The starting design was a 92-residue helical minibinder, modelled with its first helix lying along the target, a four-helix bundle protein from Bacteroidota.

Target sequence: MKRSASSIADCLAEGSARVTTKDKAHFITISYSSAIETVNHIIGAFDLEFITAEEYEYFRLKLDEIANKLNALKNSILKNN

Starting binder: SEAELLMINIRQIDIIVDTLILYVEMFKRSGDSEERERVFEKVEKNMEILDNKLKEIRKIIDTFSDDEKKILKKAFDEAKAKYKELEKLLNQ

In silico complex, binder last:
């Protein structure tokens, strides 16, 4: 659980260090999976009343935006090769 | 092109900074102070790496044509502005 909360940034940084386009796209895909795991963490926090419904909607929106940008970046990387 | 590859690198940094901002916002509200401290320490470590990358990219932008430089600098300035917002969040 704790690892999934910070995984997006770690995987994306690892992908930026990789030399091949395929490796970069792979780490972006893992970053996307980590974003999905973070959604599950936020749902749990909301269900346990650690965050408000307004906070939940905000975090959910920001995660959706990040996931969309990850997909767009992956497509740009694959298209350039 | 080399400009397109540099733009991809700038966009990666933009997304990493967005993600770090979200982590800080999520864990500022956490009641678990040990988890919050671990997340902030990890964020600060990533910020040091990003600062170095931003400095290198700023120098590389200067090697491009005026037209390419204008586009790259706009994206760079946006990513750097978010980086500065992240610094501010950590210091609150």
């Amino acid at each position: 659980m704790k690892r999934s909360a910070s995984s997006i940034a770690d995987c994306l940084a690892e992908g930026s260090a990789r030399v091949t386009t395929k490796d970069k796209a792979h780490f972006i895909t893992i970053s996307y999976s980590s974003a999905i795991e973070t959604v599950n963490h936020i749902i749990g926090a909301f269900d346990l009343e650690f965050i408000t419904a307004e906070e939940y909607e905000y975090f959910r929106l920001k995660l959706d935006e990040i996931a969309n940008k990850l997909n767009a970046l992956k497509n740009s990387i694959l298209k350039n090769n | 092109s080399e400009a397109e590859l540099l733009m991809i690198n700038i966009r990666q940094i933009d997304i990493i900074v967005d993600t770090l901002i979200l982590y800080v916002e999520m864990f500022k509200r956490s009641g678990d102070s040990e988890e919050r401290e671990r997340v902030f320490e990890k964020v600060e470590k990533n910020m040091e790496i990003l600062d170095n990358k931003l400095k290198e990219i700023r120098k590389i932008i200067d090697t491009f044509s005026d037209d390419e430089k204008k586009i790259l600098k706009k994206a760079f300035d946006e990513a750097k502005a978010k980086y500065k917002e992240l610094e501010k969040l950590l210091n609150q």

On helix 1, the binder's Ile8, Ile15, Leu22 and Met26 followed a largely hydrophobic strip running from the target's Ile77 and Leu73 to its Phe59 and Ile42. Alongside, binder Asp14 and Asp18 paired with target Lys69, while Lys42 on the binder's second helix reached target Ser6 and Asp10. Every structure and binding outcome here came from computation rather than experiment.

## Variant 1: R29A

The short version for R29A: likely no change in binding. Binder Arg29, in the loop after helix 1, had formed a salt bridge with target Glu55, whereas alanine rested against target Phe59. Either the bridge was worth little or the new nonpolar contact made up for it. The parent sequence kept arginine.

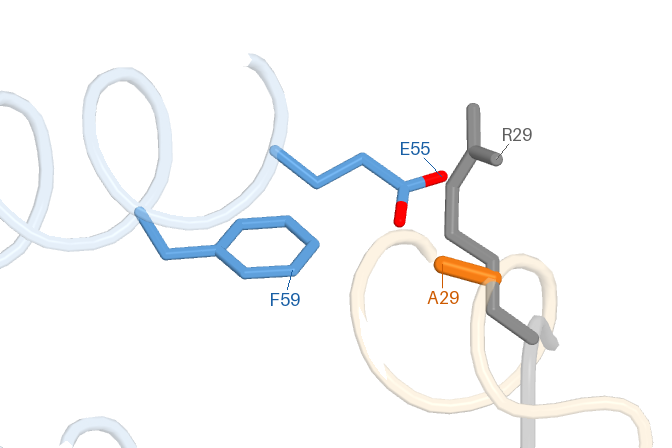
R29A with target Glu55 and Phe59; in the close-ups, old side chains are gray, new ones orange and target residues blue. In every panel, a dashed line is a polar contact in that particular model; only those that persist from model to model count as bonds in the text.

## Variant 2: I16Y, E25M

Our model estimated that I16Y with E25M sharply diminished binding. In the parent sequence, Ile16 had touched target Leu12, and Glu25 had hydrogen-bonded to target Tyr58. The variant could not be placed reliably. Tyrosine may have been too bulky, and methionine lacks glutamate's hydrogen-bonding group, but their effects could not be separated.

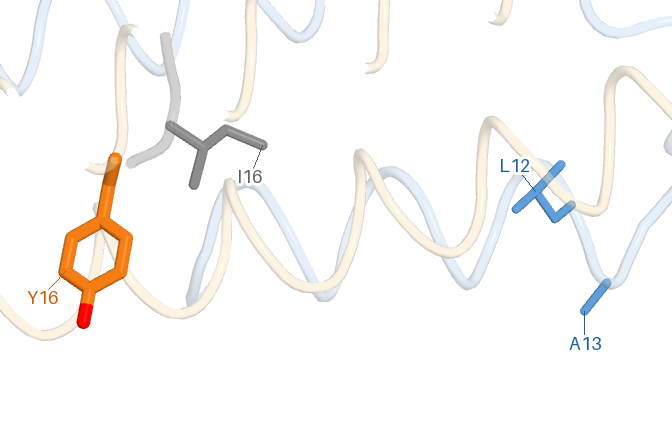
I16Y with target Leu12 and Ala13.

## Variant 3: D18Q, L22I, Y23V, K42Y

The binder with D18Q, L22I, Y23V and K42Y should bind far less avidly than the parent sequence. No trustworthy complex emerged. The mutations removed the charges that had paired with target Lys69 and Asp10, and put beta-branched residues, which suit helices less well, against the target's Phe59 region and its Ala5 and Ser6. Any of these could have hurt.

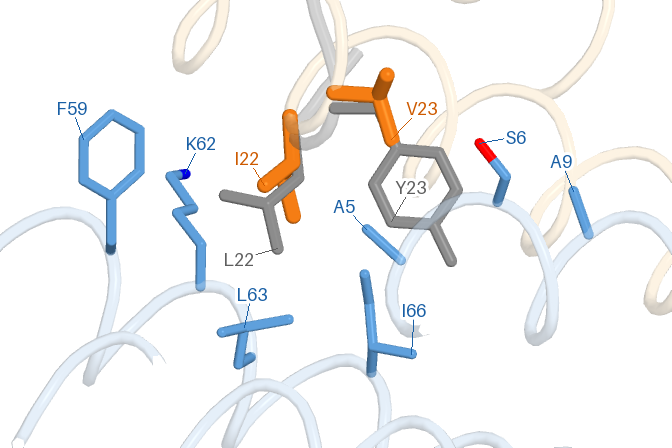
L22I and Y23V with target Ala5, Ser6, Ala9, Phe59, Lys62, Leu63 and Ile66.

## Variant 4: I8A, E25Q

Variant I8A/E25Q behaved as a weaker binder in the predictions. Binder Ile8 had nestled against target Leu73 and Ile77, which alanine only grazed. Gln25 preserved the hydrogen bond to target Tyr58, and binder Gln12 gained one to the backbone of target Leu12. Lost hydrophobic contact at position 8 seemed the likelier cause, though it was not isolated.

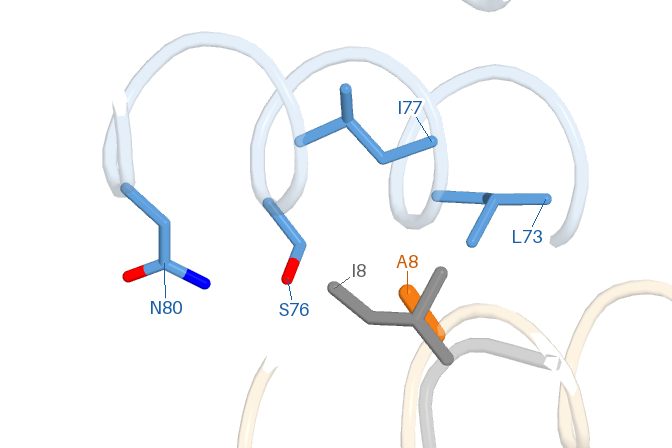
I8A with target Leu73, Ser76, Ile77 and Asn80.

## Variant 5: E35R

For E35R, the short version was likely worse binding. Glu35 on binder helix 2 had only brushed target Lys2. Arginine made fuller contact, and binder Tyr23 gained interactions with target Ala9. However, the mutation added positive charge beside a lysine already close to binder Arg38, so repulsion may have outweighed those gains.

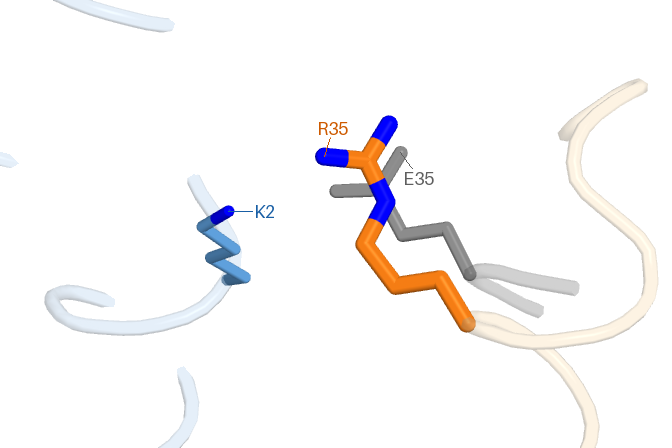
E35R with target Lys2.

## Variant 6: E4L

The model estimated that E4L reduced binding. Glu4, near the start of binder helix 1, had made only glancing contact with target Asn80, and the leucine variant's position on the target was uncertain. So marginal a contact did not explain the result.

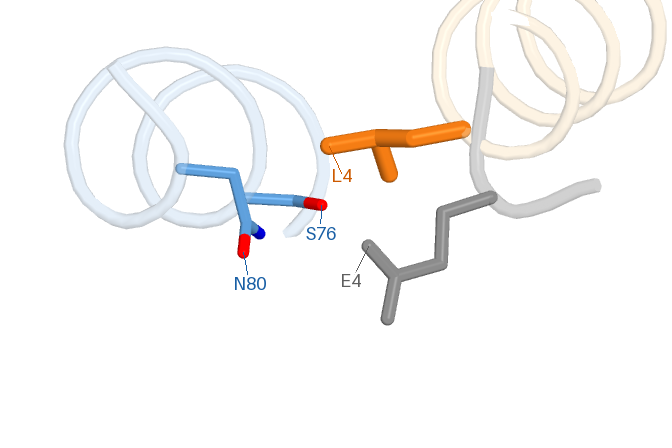
E4L with target Ser76 and Asn80.

## Variant 7: L22P

With L22P, the binder should hold the target far less avidly than the parent sequence did. Binder Leu22 had sat among target Phe59, Lys62 and Leu63, and no dependable binding mode remained. Proline lacks a backbone NH and tends to kink helices, so it probably disturbed the main binding helix as well as removing leucine's contacts.

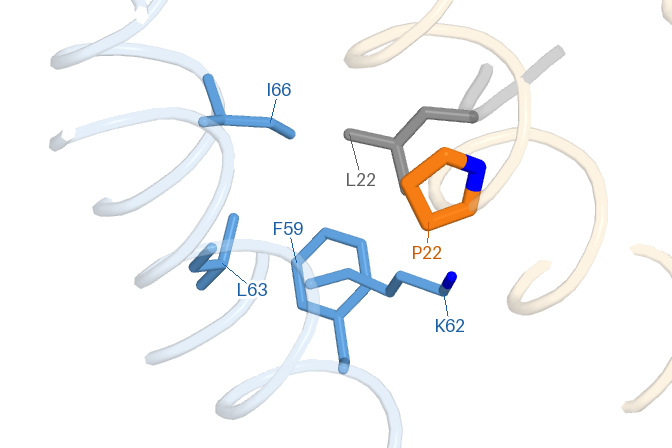
L22P with target Phe59, Lys62, Leu63 and Ile66.

## Variant 8: I15T, Y23M, E25H, N46H

Variant I15T/Y23M/E25H/N46H behaved as a greatly improved binder in the model. On helix 2, Asn46 had hardly reached target Asp10, whereas His46 hydrogen-bonded to it and leaned against target Ala9. Thr15 kept contact with target Leu12 and Leu70 but gave up Lys69 and Leu73. Met23 still covered target Ala5 and Ser6, without tyrosine's hydrogen bond to the backbone of target Ile8, and His25 preserved the interactions with target Tyr58.

Elsewhere, binder Ile8 gained target Ser76, and binder Leu22 lost target Lys62. The new attachment through His46 was a plausible contributor, but no mutation was tested alone. All four entered the parent sequence.

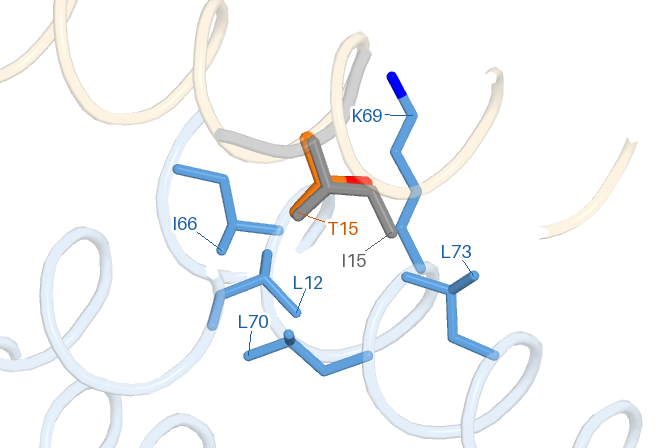
I15T with target Leu12, Ile66, Lys69, Leu70 and Leu73.

## Variant 9: T19I

T19I, in short, likely weakened binding. Binder Thr19 had faced target Ile8 and Ala9. Isoleucine kept both and also reached target Ile66, while binder Lys42 traded packing for a hydrogen bond at target Ser6. The contacts showed no obvious penalty, though a larger side chain may have fitted less comfortably in the middle of the interface.

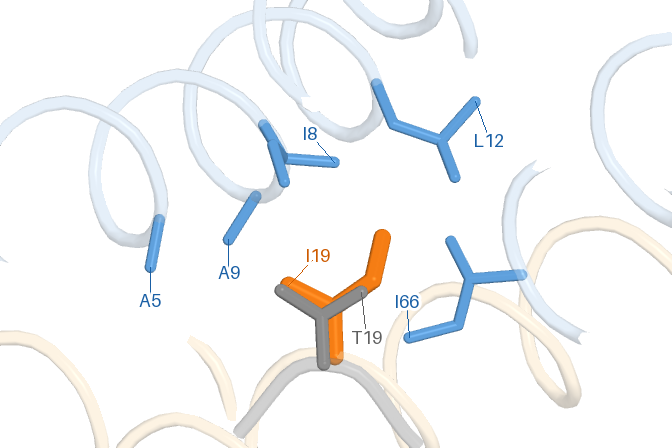
T19I with target Ala5, Ile8, Ala9, Leu12 and Ile66.

## Variant 10: I16G, R38K, V39T, K42L

Our model estimated that I16G, R38K, V39T and K42L together greatly diminished binding, and it found no convincing placement. Glycine removed the side chain that had met target Leu12 and Ala13, and it also destabilizes helices. Leucine could not replace Lys42's salt bridge to target Asp10. These seemed likelier causes than the mutations at binder Arg38 and Val39, which had made little or no contact.

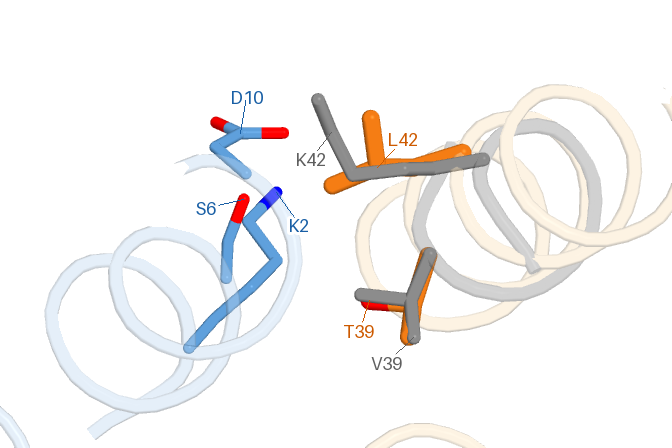
K42L and V39T with target Lys2, Ser6 and Asp10.

## Variant 11: S1P, D18W, M26H, E35H

A binder carrying S1P, D18W, M26H and E35H should bind much less avidly than the parent sequence. Its modelled placement was unreliable. Binder Ser1 had no steady partner, and Glu35 had touched target Lys2. Probably more important, tryptophan removed Asp18's pairing with target Lys69, and polar histidine replaced a methionine lying against target Ile42 and Phe59.

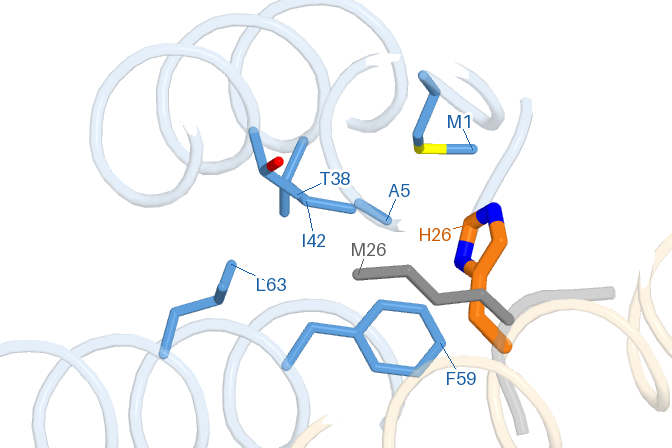
M26H, with the variant laid onto the parent's pose, beside target Met1, Ala5, Thr38, Ile42, Phe59 and Leu63.

## Variant 12: D14K, L20D, H25Y, F27I

Variant D14K/L20D/H25Y/F27I was predicted to be a badly compromised binder, with no credible bound arrangement. D14K turned a salt-bridge partner of target Lys69 into a like charge, and L20D put an acid near target Ala9. The other mutations altered the rings that had met target Tyr58 (binder His25) and target Met1 and Lys2 (binder Phe27). The charge changes were reasonable suspects, but neither was isolated.

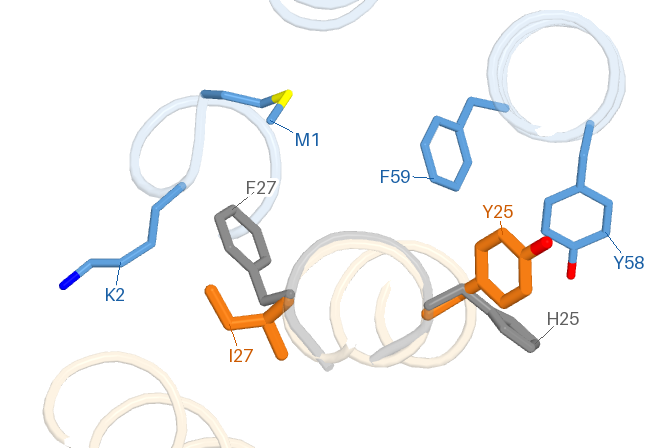
H25Y and F27I, with the variant laid onto the parent's pose, beside target Met1, Lys2, Tyr58 and Phe59.

## Variant 13: F27R, H46L

The short version for F27R with H46L: likely much worse binding. The model could not settle on a complex. Arginine introduced positive charge where Phe27 had lain against target Met1 and Lys2, and leucine could not reproduce His46's hydrogen bond to target Asp10. Either change might have loosened the hold on the target's N-terminal end.

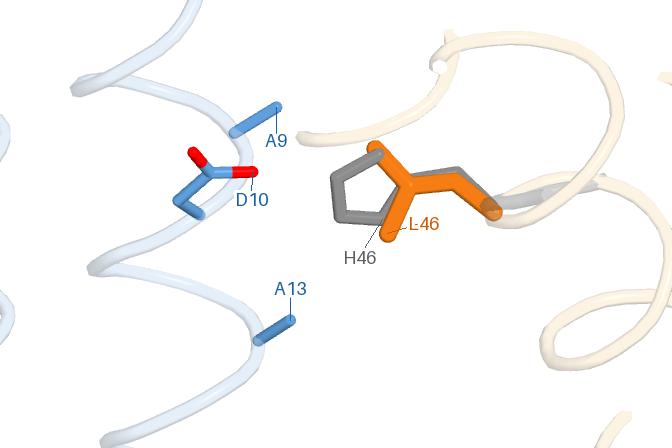
H46L, with the variant laid onto the parent's pose, beside target Ala9, Asp10 and Ala13.

## Variant 14: Q12E

The model estimated that Q12E boosted binding. Glutamate kept binder Gln12's contacts with target Ser16 and Leu73 and added a salt bridge to target Lys24. Binder Arg11 also came to rest against target Leu73. Since the two side chains are nearly the same shape, the gain probably came from adding a complementary charge without spoiling the fit. Q12E joined the parent sequence.

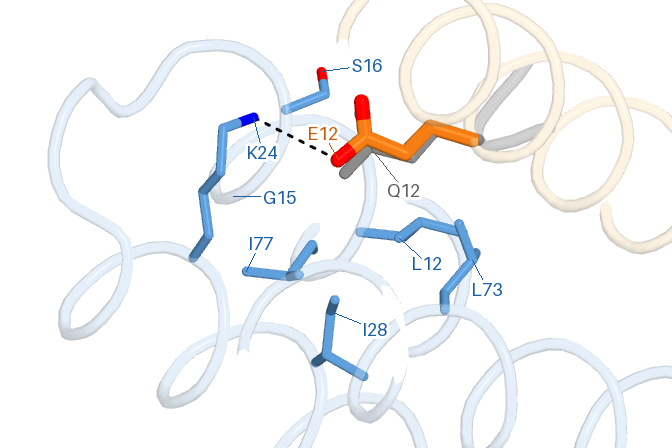
Q12E with target Leu12, Gly15, Ser16, Lys24, Ile28, Leu73 and Ile77.

## Variant 15: I8N

The I8N binder should bind less avidly than the parent sequence. Binder Ile8 had contacted target Ser76, Ile77 and Asn80, whereas asparagine lay against target Leu73 and Ile77 and hydrogen-bonded to Ser76. That bond apparently did not repay the cost of a polar amide on a hydrophobic patch. Together with the alanine variant, this suggested a need for nonpolar bulk here.

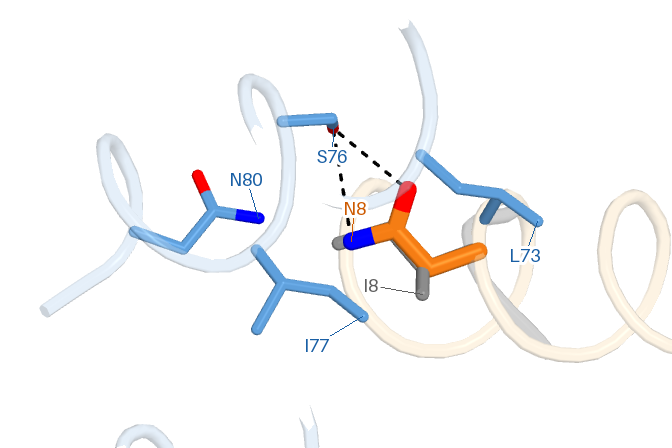
I8N with target Leu73, Ser76, Ile77 and Asn80.

## Variant 16: E4Q, T15E, T19V, F27Y

Variant E4Q/T15E/T19V/F27Y came out as a poorer predicted binder. Gln4 remained marginal, Val19 added target Ile66, and Tyr27 lost target Met1 while hydrogen-bonding to the backbone of target Lys2. Glu15 reached target Lys69 but put a charge against target Leu12 and Leu70. Binder Asp14 also lost its bridge to Lys69, and Arg11 its contact with target Leu73. The partly buried acid and lost bridge may have outweighed the gains.

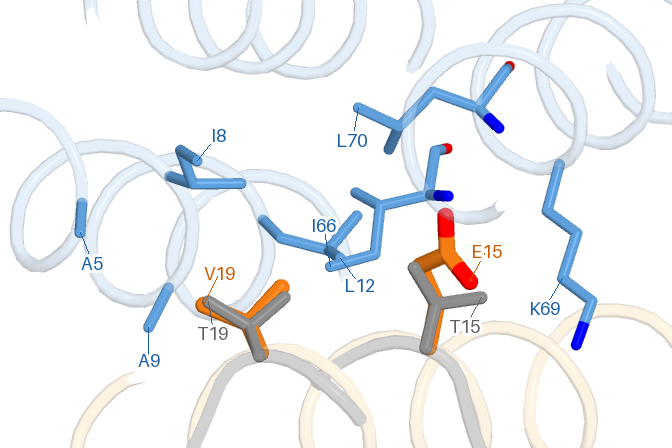
T15E and T19V with target Ala5, Ile8, Ala9, Leu12, Ile66, Lys69 and Leu70.

## Variant 17: K53S

In short, K53S likely worsened binding. Lys53 on binder helix 2 had hydrogen-bonded to target Ser16, while serine found no lasting partner, presumably because it was too short. Binder Phe27 also lost target Met1, and Lys42 sat less closely against target Asp10, hinting at a wider loosening.

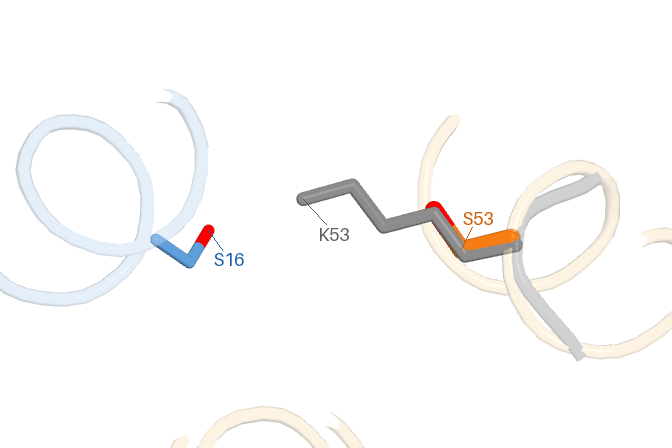
K53S with target Ser16.

## Variant 18: V17L, K42H

Our model estimated that V17L with K42H strengthened binding. Binder Lys42 had touched target Ser6 and formed a salt bridge with target Asp10, whereas histidine simply hydrogen-bonded to Asp10. Binder Leu22 regained target Lys62, and His25 lost its hydrogen bond to target Tyr58.

Neither valine nor leucine at position 17 steadily contacted the target, though leucine's greater helix propensity may have helped. The contacts did not clearly explain the gain, and both mutations were kept.

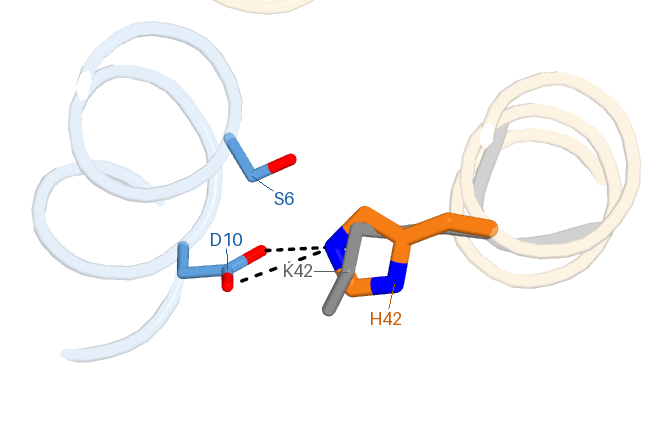
K42H with target Ser6 and Asp10.

## What this target wants from a binder

The best design was variant 18, carrying Q12E, I15T, V17L, Y23M, E25H, K42H and N46H. Its predicted binding was far better than the starting design's, and its interface was modelled with confidence.

Final binder: SEAELLMINIREIDTILDTLILMVHMFKRSGDSEERERVFEHVEKHMEILDNKLKEIRKIIDTFSDDEKKILKKAFDEAKAKYKELEKLLNQ

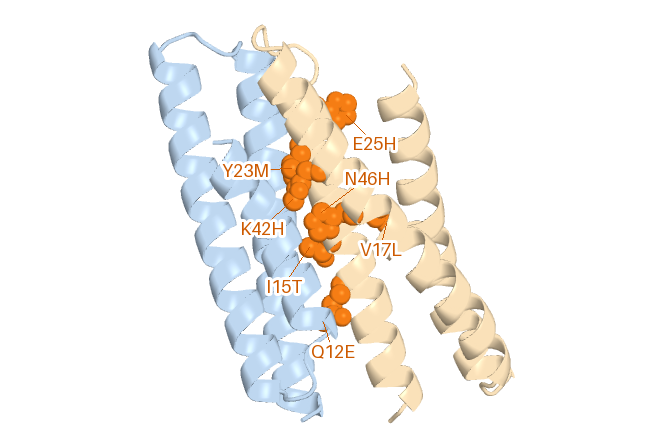
The final complex, with the target pale blue, the binder pale orange and side chains that differ from the start as orange spheres.

The predictions favored an unbroken first helix with a mostly nonpolar face: binder Ile8 against target Ile77, Ile16 against target Leu12 and Ala13, Leu22 and Met26 around target Phe59, and Met23 and Phe27 near the target's N-terminus. Small threonines suited binder positions 15 and 19, and both variants with a more hydrophobic residue at 19 fared worse.

Around that face, the predictions favored acids at binder positions 12, 14 and 18, opposite target Lys24 and Lys69. On helix 2, they favored hydrogen-bonding side chains: histidines at 42 and 46 for target Asp10, and the long Lys53 for target Ser16. Support for the histidines, Thr15 and Met23 came only from combined mutations, while the salt bridge from binder Arg29 appeared dispensable.

The predictions argued against proline within the binding helix, a tiny or polar residue at position 8, loss of the binder's Glu4, and added positive charge near target Lys2. Extra contacts alone did not ensure better predicted binding, and the clearest single gain came from adding a matching charge while keeping the side chain's shape.